# Fitting a nanobody to the loops of a reductase

A surface made mostly of loops poses a mixed chemical problem. At this site on CDP-6-deoxy-L-threo-D-glycero-4-hexulose-3-dehydrase reductase, prolines and aromatic rings lie among acidic side chains and an arginine. Covering nonpolar groups is generally favorable, but separating a charged group from water carries a cost unless it finds a new partner.

The target sequence, which may be one domain of the protein, is: MTFTVRLLPENLEFTVEHGQTVLDAAIRQQIPFPYRCRVGACGMCLCKKLSGEVSYQLEPMLTEEEQSQGWIFSCQAYAQTHLVLTWDE

The starting binder is a nanobody (VHH): EVQLVESGGGVVQPGGSLRLSCVASRIIGDFLLMAWYRQTPGNQRDWLATINGDGITKYADSVKGRFTVSRDNAKNTVYLQMNSLRPEDTALYYCRDFVRRYWGQGTLVTVSS

A model of the two together, with the target as the first chain:
């Protein structure tokens, strides 16, 4: 399955396939995303999900409150729906 | 404590060029995701261009082909090269660090005949 990610405020879009993390999909499609460690340890790939659902293979380094507020590690997250993501808080 | 500092703004005639620079007030590590915005009085800041740590870039349609964002890793500096300037490009130009959530204070660009 392929899902669409919309990135705000730039209003850029890209697709993410089953088995791709959000970050991997973005970089392969030439969408500028930040990263350093790519393993969820450094926080440089954090962004905020405004709509949609993600999953992780391993429990993320986020509290339940942070997850409910929409924080995701784009380097570890797999899309389960279409997503809207933002750099704004 | 950390501030982004834009420079290179000024007054230029239509058709002219300027290069803006953005640096941090102190060394804070590599820039991982940086963007340029501009703002006119009474309006929201408009996104212009973004560059990540690998040099991947994206541009707003309004400036594509005229503006180029780049970086110099040795100087830890991000640039905006603005060519073929028009009066509607007159604005206060800001850089933004998305990861660290800092904005600069802006540099004024005035394009007038």
């Amino acid at each position: 399955m392929t899902f669409t990610v919309r990135l705000l405020p730039e209003n850029l879009e890209f697709t993410v396939e089953h088995g791709q993390t959000v970050l991997d999909a973005a970089i392969r499609q030439q969408i500028p995303f930040p990263y350093r460690c790519r393993v969820g340890a450094c926080g440089m790939c954090l962004c905020k999900k405004l709509s949609g659902e993600v999953s992780y293979q391993l429990e993320p380094m986020l509290t339940e409150e942070e997850q409910s507020q929409g924080w995701i590690f784009s380097c570890q997250a797999y899309a389960q729906t279409h997503l809207v993501l933002t750099w704004d808080e | 404590e950390v501030q982004l500092v834009e420079s290179g703004g000024g007054v230029v005639q239509p058709g002219g060029s300027l290069r803006l620079s953005c640096v941090a007030s102190r060394i804070i590590g590599d820039f991982l995701l940086m963007a340029w915005y501009r703002q006119t009085p009474g309006n929201q800041r408009d996104w212009l261009a973004t560059i990540n740590g690998d040099g991947i870039t994206k541009y707003a349609d309004s400036v594509k082909g005229r503006f180029t964002v780049s970086r110099d890793n040795a100087k830890n500096t991000v640039y905006l090269q603005m060519n073929s300037l028009r009066p509607e490009d007159t604005a206060l130009y800001y850089c933004r660090d998305f990861v660290r959530r800092y904005w600069g204070q802006g540099t004024l660009v005035t394009v007038s005949s």

All structures and binding outcomes here are computed predictions, with no measurements behind them. Numbering runs sequentially along each chain and follows no antibody scheme. CDR1, CDR2 and CDR3 are the nanobody's variable loops. Each variant makes two changes to the binder and is compared with the reference, meaning the best design so far.

## Methionine 34 to glutamine, phenylalanine 98 to tyrosine

Grafting Gln34 and Tyr98 onto the starting design improves its predicted grip on the target. In CDR3, Phe98 rests against target Trp87. Tyrosine keeps that contact, and its hydroxyl adds a hydrogen bond to target Glu10. This plausibly explains the gain, although position 34 in CDR1, which has no lasting target contact before or after, could contribute indirectly. Both changes carry forward in the new reference.

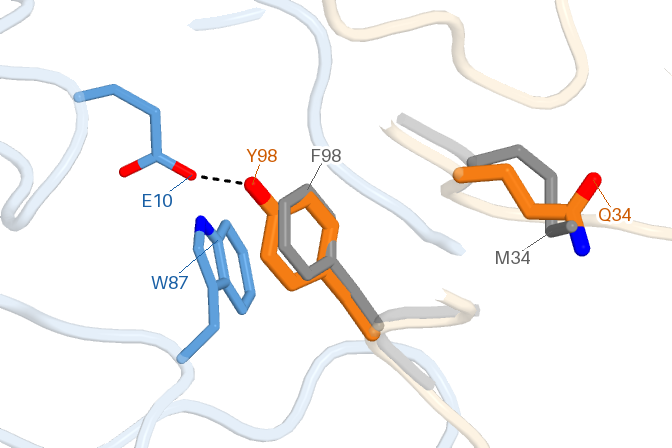
Phenylalanine 98 to tyrosine and methionine 34 to glutamine, with old side chains gray, new ones orange, and target Glu10 and Trp87 blue. Throughout, dashed lines are the polar contacts of just the one model drawn; the description keeps to bonds found in a majority of the models.

## Leucine 32 to tyrosine, valine 99 to tyrosine

Tyr32 and Tyr99 are predicted to render the binder far less potent at binding than the reference. In CDR1, Tyr32 keeps leucine's contact with target Met44, and also touches and hydrogen-bonds to target Arg36. In CDR3, Tyr99 retains target Met44 but loses Pro34. Elsewhere, binder Leu33 and Ile56 lose target Phe33 and Ile27, respectively, suggesting that the larger rings disturb the surrounding fit.

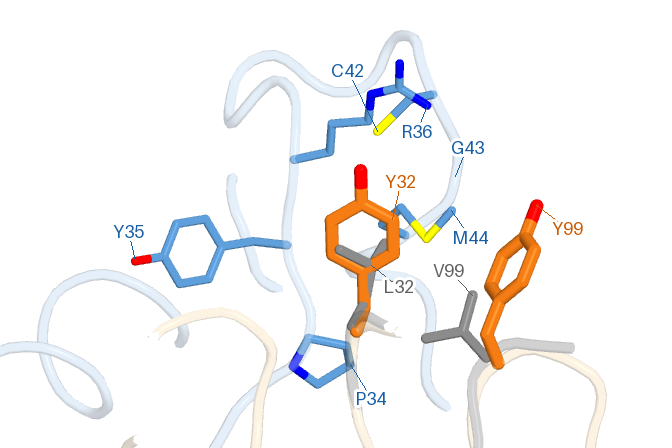
Leucine 32 and valine 99 to tyrosine, with target Pro34, Arg36 and Met44.

## Arginine 96 to asparagine, valine 99 to threonine

Following the changes to Asn96 and Thr99, the modelled complex shows greatly impaired binding. In the reference's CDR3, Arg96 forms a salt bridge with target Asp88, while Val99 touches target Pro34 and Met44. The variant cannot be placed reliably, so its contacts are unknown. Losing the charge and making a nonpolar contact polar could both be costly.

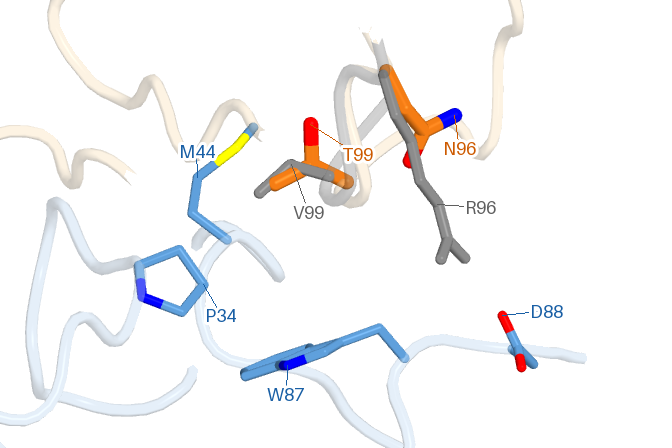
Arginine 96 to asparagine and valine 99 to threonine, overlaid on the reference pose, with target Pro34, Met44 and Asp88.

## Isoleucine 56 to methionine, arginine 101 to methionine

The changes to Met56 and Met101 severely hurt predicted binding. Ile56 in CDR2 nestles against target Ile27, Gln30, Ile31 and Pro32, whereas methionine misses Ile31. Met101 in CDR3 still touches target Trp71 and Glu89 but cannot form arginine's salt bridge to Glu89. Added packing between binder Tyr98 and target Glu10 apparently does not compensate.

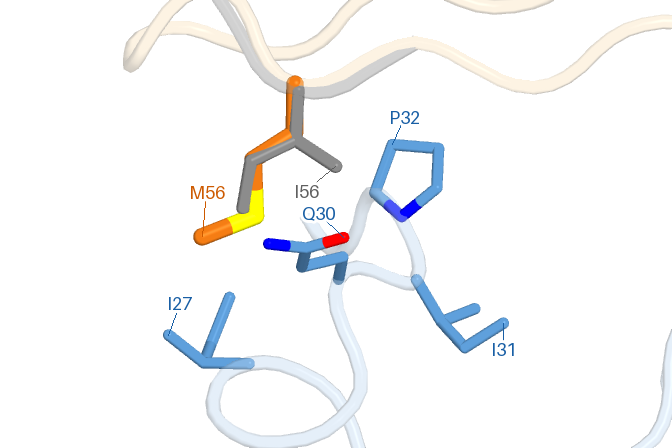
Isoleucine 56 to methionine, with target Ile27, Gln30, Ile31 and Pro32.

## Leucine 33 to isoleucine, aspartate 54 to serine

Grafting Ile33 and Ser54 onto the reference greatly loosens its predicted grip. Leu33 in CDR1 contacts target Pro32, Phe33, Pro34 and Trp87, while Asp54 in CDR2 lies against target Tyr35 and hydrogen-bonds to it. No dependable pose emerges. Isoleucine branches nearer the backbone and may fit poorly, and serine may be too short to replace aspartate.

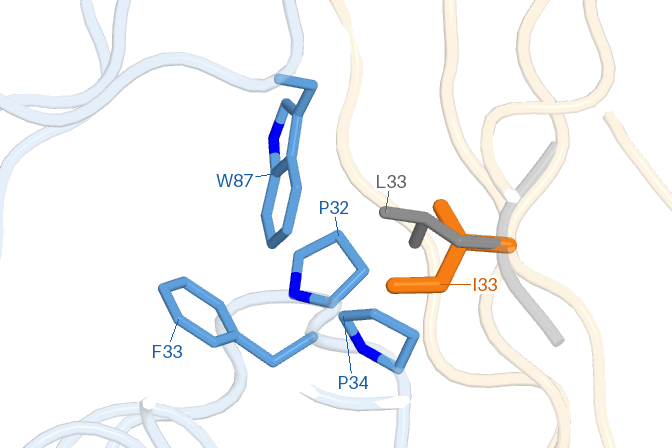
Leucine 33 to isoleucine, overlaid on the reference pose, with target Pro32, Phe33, Pro34 and Trp87.

## Phenylalanine 31 to leucine, isoleucine 51 to valine

Leu31 and Val51 are predicted to make the binder more potent at binding than the reference. Position 31 in CDR1 has no persistent target contact in either form, and position 51 in CDR2 only grazes target Pro32 in both. Elsewhere, binder Tyr98 gains packing against target Glu10, and binder Arg101 gains a hydrogen bond to the backbone of target Trp87. The benefit therefore seems indirect, perhaps reflecting how the loops settle. Both changes carry forward.

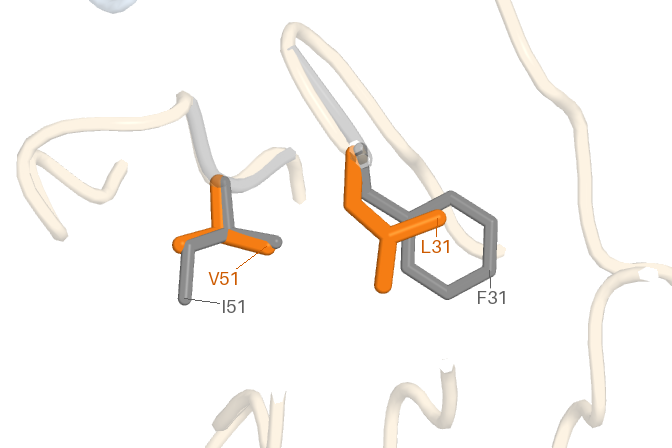
Phenylalanine 31 to leucine and isoleucine 51 to valine, with no target residue near enough to draw.

## Leucine 32 to tyrosine, valine 99 to tyrosine, on the new reference

Following the introduction of Tyr32 and Tyr99 into this background, computed binding is greatly impaired. Here binder Leu32 touches target Met44, and binder Val99 touches target Pro34. The variant's placement is uncertain, but a second loss with this pair suggests that at least one tyrosine is too bulky.

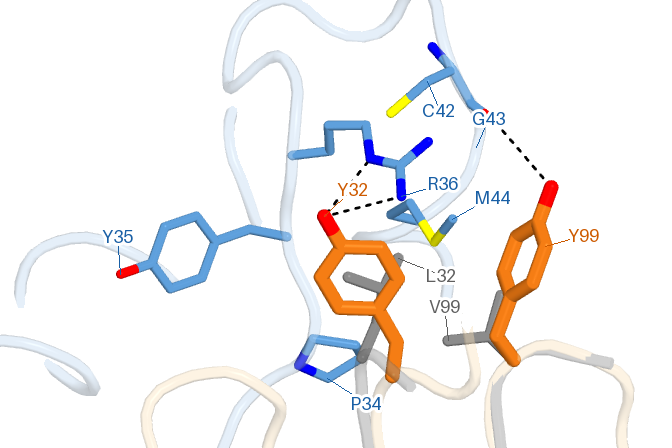
Leucine 32 and valine 99 to tyrosine, with target Pro34, Tyr35, Arg36 and Met44.

## Leucine 32 to isoleucine, arginine 101 to serine

The changes to Ile32 and Ser101 badly hurt modelled binding. Position 32 trades target Met44 for Pro34. Serine gives up arginine's packing against target Trp71 and Glu89 and its hydrogen bond to the Trp87 backbone, merely brushing the surface, probably for lack of reach. Binder Leu33 also loses target Phe33, and binder Val99 loses target Pro34.

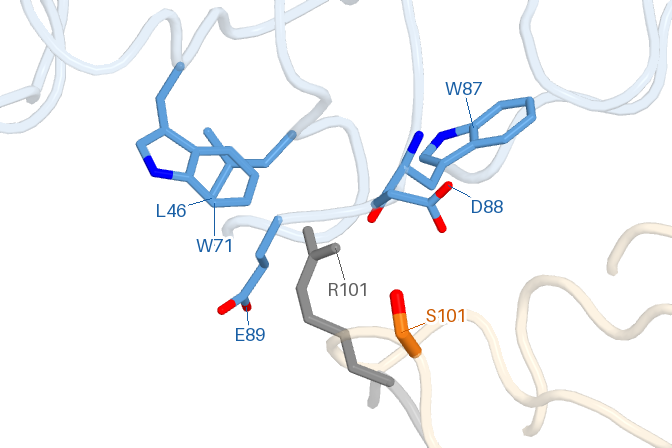
Arginine 101 to serine, with target Trp71, Trp87, Asp88 and Glu89.

## Leucine 33 to isoleucine, aspartate 54 to glutamate

Grafting Ile33 and Glu54 onto the reference sharply weakens its expected grip, and the pose is unresolved. Glutamate preserves the charge, but its extra length may spoil the hydrogen bond to target Tyr35. Isoleucine may again disturb leucine's fit against the target's prolines and aromatic rings. Even conservative changes alter geometry.

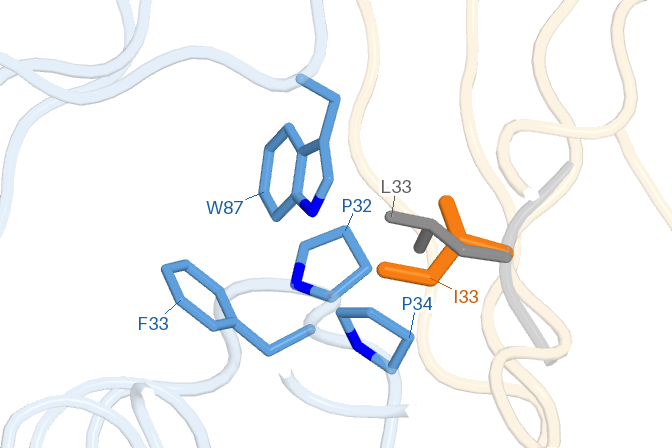
Leucine 33 to isoleucine, superimposed on the reference pose, with target Pro32, Phe33, Pro34 and Trp87.

## Asparagine 52 to methionine, arginine 96 to tyrosine

Met52 and Tyr96 are expected to leave the binder far less potent at binding than the reference. Asn52 in CDR2 touches target Pro32 and hydrogen-bonds to the backbone of target Phe33. Methionine lacks that amide, and tyrosine lacks the charge that pairs Arg96 with target Asp88. Either loss could matter, but no trustworthy pose shows the new contacts.

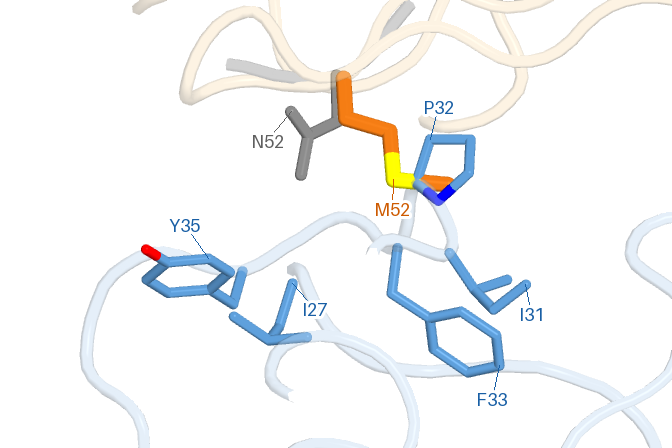
Asparagine 52 to methionine, overlaid on the reference pose, with target Pro32, Phe33 and Tyr35.

## Lysine 58 to glycine, tyrosine 98 to aspartate

Following the changes to Gly58 and Asp98, the complex shows impaired predicted binding. Lys58 in CDR2 lies against target Leu12 and Pro32, whereas glycine only skims Pro32. Asp98 still touches target Trp87 but replaces the hydrogen bond to target Glu10 with a nearby negative charge. Lost packing and repulsion may both contribute.

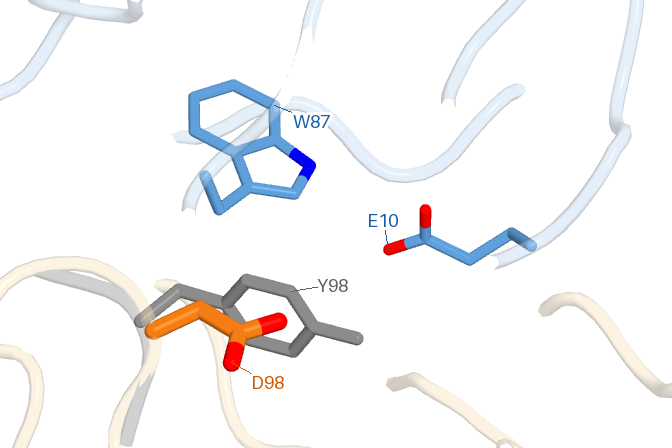
Tyrosine 98 to aspartate, with target Glu10 and Trp87.

## Leucine 33 to serine, valine 99 to leucine

The changes to Ser33 and Leu99 greatly hurt computed binding, and the binder has no reliable placement. Small, polar serine probably cannot cover target Pro32, Phe33, Pro34 and Trp87 as leucine does. The larger Leu99 may also crowd valine's place beside target Pro34.

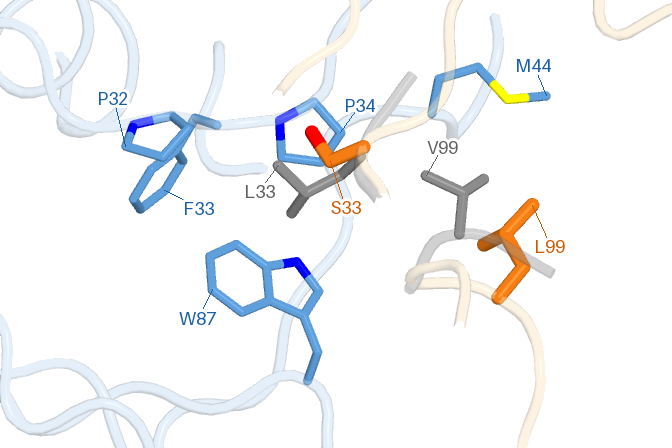
Leucine 33 to serine and valine 99 to leucine, overlaid on the reference pose, with target Pro32, Phe33, Pro34 and Trp87.

## Aspartate 30 to asparagine, leucine 32 to histidine

Grafting Asn30 and His32 onto the reference greatly loosens its modelled grip. In the reference's CDR1, Asp30 forms a salt bridge with target Arg36, and Leu32 meets target Met44. The new contacts are uncertain, but neutralizing the acid and offering methionine a more polar neighbor are both plausible costs.

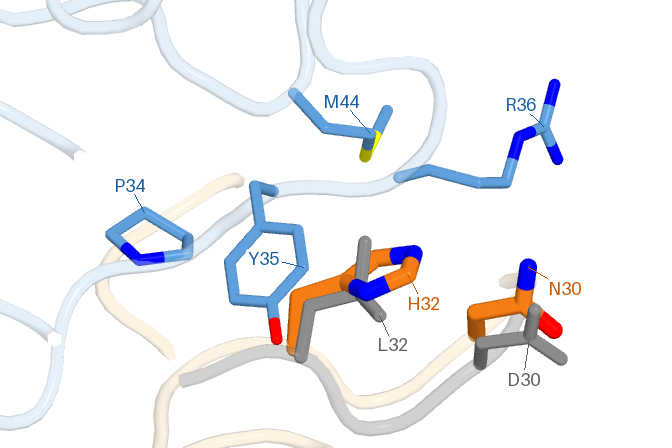
Aspartate 30 to asparagine and leucine 32 to histidine, with target Arg36 and Met44.

## Asparagine 52 to glutamine, tyrosine 98 to arginine

Gln52 and Arg98 are predicted to render the binder much less potent at binding than the reference. Without a settled pose, the reasons are tentative. Glutamine may carry its amide beyond asparagine's partner, the backbone of target Phe33. Arginine complements target Glu10 in charge but may not reproduce tyrosine's fit against Glu10 and Trp87.

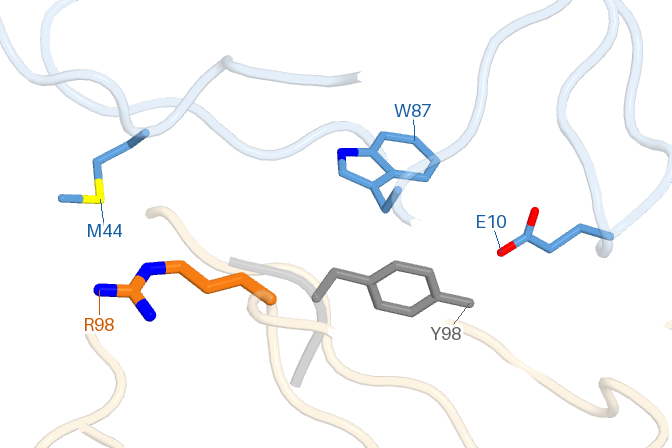
Tyrosine 98 to arginine, overlaid on the reference pose, with target Glu10, Met44 and Trp87.

## Leucine 33 to isoleucine, tyrosine 98 to lysine

Following the changes to Ile33 and Lys98, predicted binding is severely impaired. Ile33 keeps target Phe33 and Pro34 but loses Pro32 and Trp87, supporting the idea that leucine's shape matters. Lys98 retains target Trp87 and exchanges tyrosine's hydrogen bond and packing with target Glu10 for a salt bridge. In the binder's framework, Tyr37 leaves target Pro9 and hydrogen-bonds to target Asp88. The new polar contacts seem not to repay the lost packing.

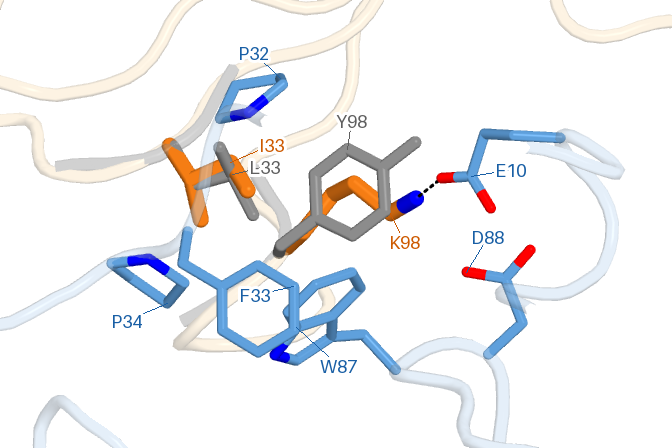
Leucine 33 to isoleucine and tyrosine 98 to lysine, with target Glu10, Pro32, Pro34 and Trp87.

## Isoleucine 56 to tyrosine, lysine 58 to isoleucine

The changes to Tyr56 and Ile58 badly hurt expected binding. In the reference, both positions touch target Pro32, with Ile56 also meeting target Ile27, Gln30 and Ile31, and Lys58 reaching target Leu12. A broad ring and a shorter, branched chain may not fit there, though the variant's pose is too uncertain to tell.

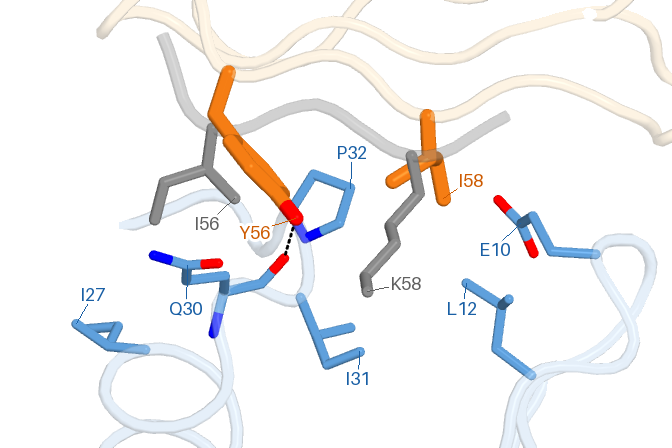
Isoleucine 56 to tyrosine and lysine 58 to isoleucine, with target Leu12, Ile27 and Pro32.

## Tyrosine 98 to lysine, valine 99 to isoleucine

Grafting Lys98 and Ile99 onto the reference loosens its predicted grip. Ile99 preserves valine's contact with target Pro34. Lys98 keeps target Trp87 and forms salt bridges with target Glu10 and Asp88, while binder Tyr37 again trades target Pro9 for Asp88. These contacts do not readily explain the decline, although the cost of removing water from charges may offset the salt bridges. The loss is milder than when Lys98 accompanies Ile33, hinting that Ile33 is the costlier companion.

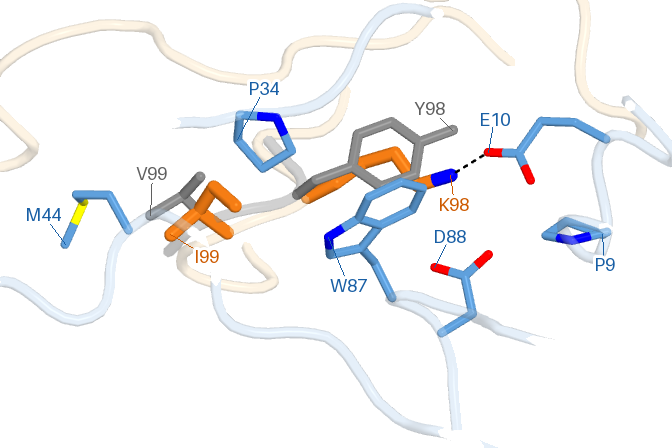
Tyrosine 98 to lysine and valine 99 to isoleucine, with target Glu10, Pro34, Trp87 and Asp88.

## Leucine 33 to phenylalanine, arginine 96 to isoleucine

Phe33 and Ile96 are predicted to make the binder far less potent at binding than the reference. The pose itself changes. Binder Phe33 leaves leucine's patch for target Cys42, Gly43, Leu46, Met61 and Phe73, while Ile96 loses the salt bridge to target Asp88 and scarcely reaches target Met44. The new contacts apparently cannot replace the original interface.

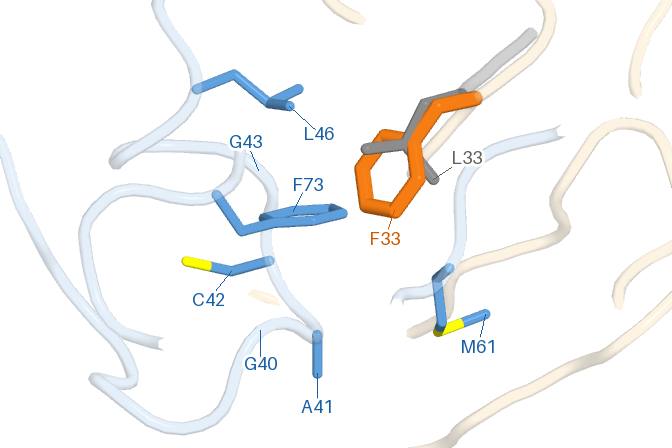
Leucine 33 to phenylalanine, with the reference overlaid on the new pose beside target Cys42, Leu46, Met61 and Phe73.

## Aspartate 54 to phenylalanine, lysine 58 to glutamate

Following the changes to Phe54 and Glu58, modelled binding is greatly impaired, and no convincing pose emerges. Phenylalanine cannot supply aspartate's hydrogen bond to target Tyr35. Glutamate reverses lysine's charge and offers less hydrocarbon to target Leu12 and Pro32. Either could account for the loss.

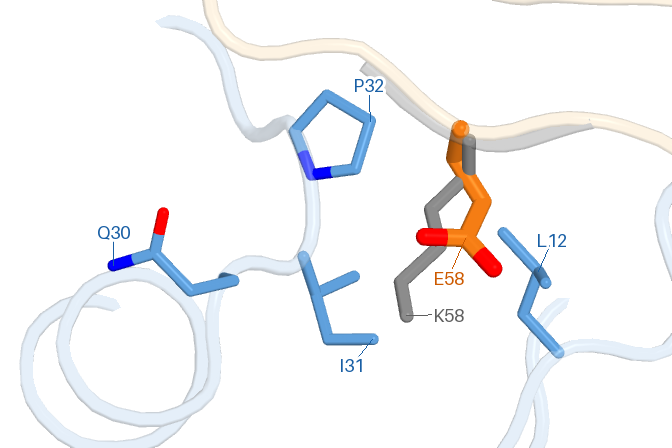
Lysine 58 to glutamate, overlaid on the reference pose, with target Leu12, Gln30 and Pro32.

## The final design

The best design combines methionine 34 to glutamine, phenylalanine 98 to tyrosine, phenylalanine 31 to leucine and isoleucine 51 to valine. It is predicted to bind far better than the start, and its interface is modelled with confidence.

Its sequence is: EVQLVESGGGVVQPGGSLRLSCVASRIIGDLLLQAWYRQTPGNQRDWLATVNGDGITKYADSVKGRFTVSRDNAKNTVYLQMNSLRPEDTALYYCRDYVRRYWGQGTLVTVSS

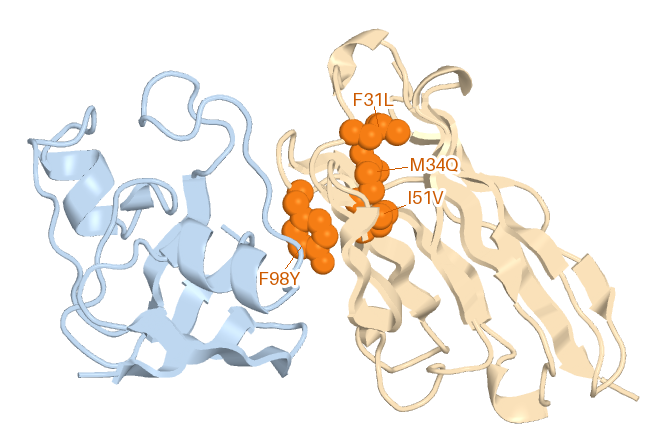
The final complex, with the target pale blue, the binder pale orange and the side chains that differ from the start as orange spheres.

## What this target wants from a binder

The predictions favor closely fitted packing around target Pro32, Phe33, Pro34 and Trp87. Binder Leu33 touches all four, supported by medium-sized aliphatic side chains at Leu32, Ile56 and Val99 and by the long chain of Lys58. Binder Thr50 also meets target Pro32, while framework Tyr37 and Trp47 cover target Pro9, Glu10 and Leu12.

Around this patch, they favor polar groups with suitable reach. On the binder, Asp30 pairs with target Arg36, Arg96 with target Asp88, Asp54 with target Tyr35, and Asn52 and Arg101 with the target backbone. Tyrosine is the best residue tried at 98, offering a ring to target Trp87 and a hydroxyl to target Glu10.

Because every change comes paired with another, these individual preferences remain inferences. Taken together, the predictions argue against reshaping binder Leu33, enlarging the other aliphatic contacts, removing salt bridges or replacing Tyr98 with a charged residue. They favor preserving the packing while adding a hydrogen bond or making modest changes just outside the interface.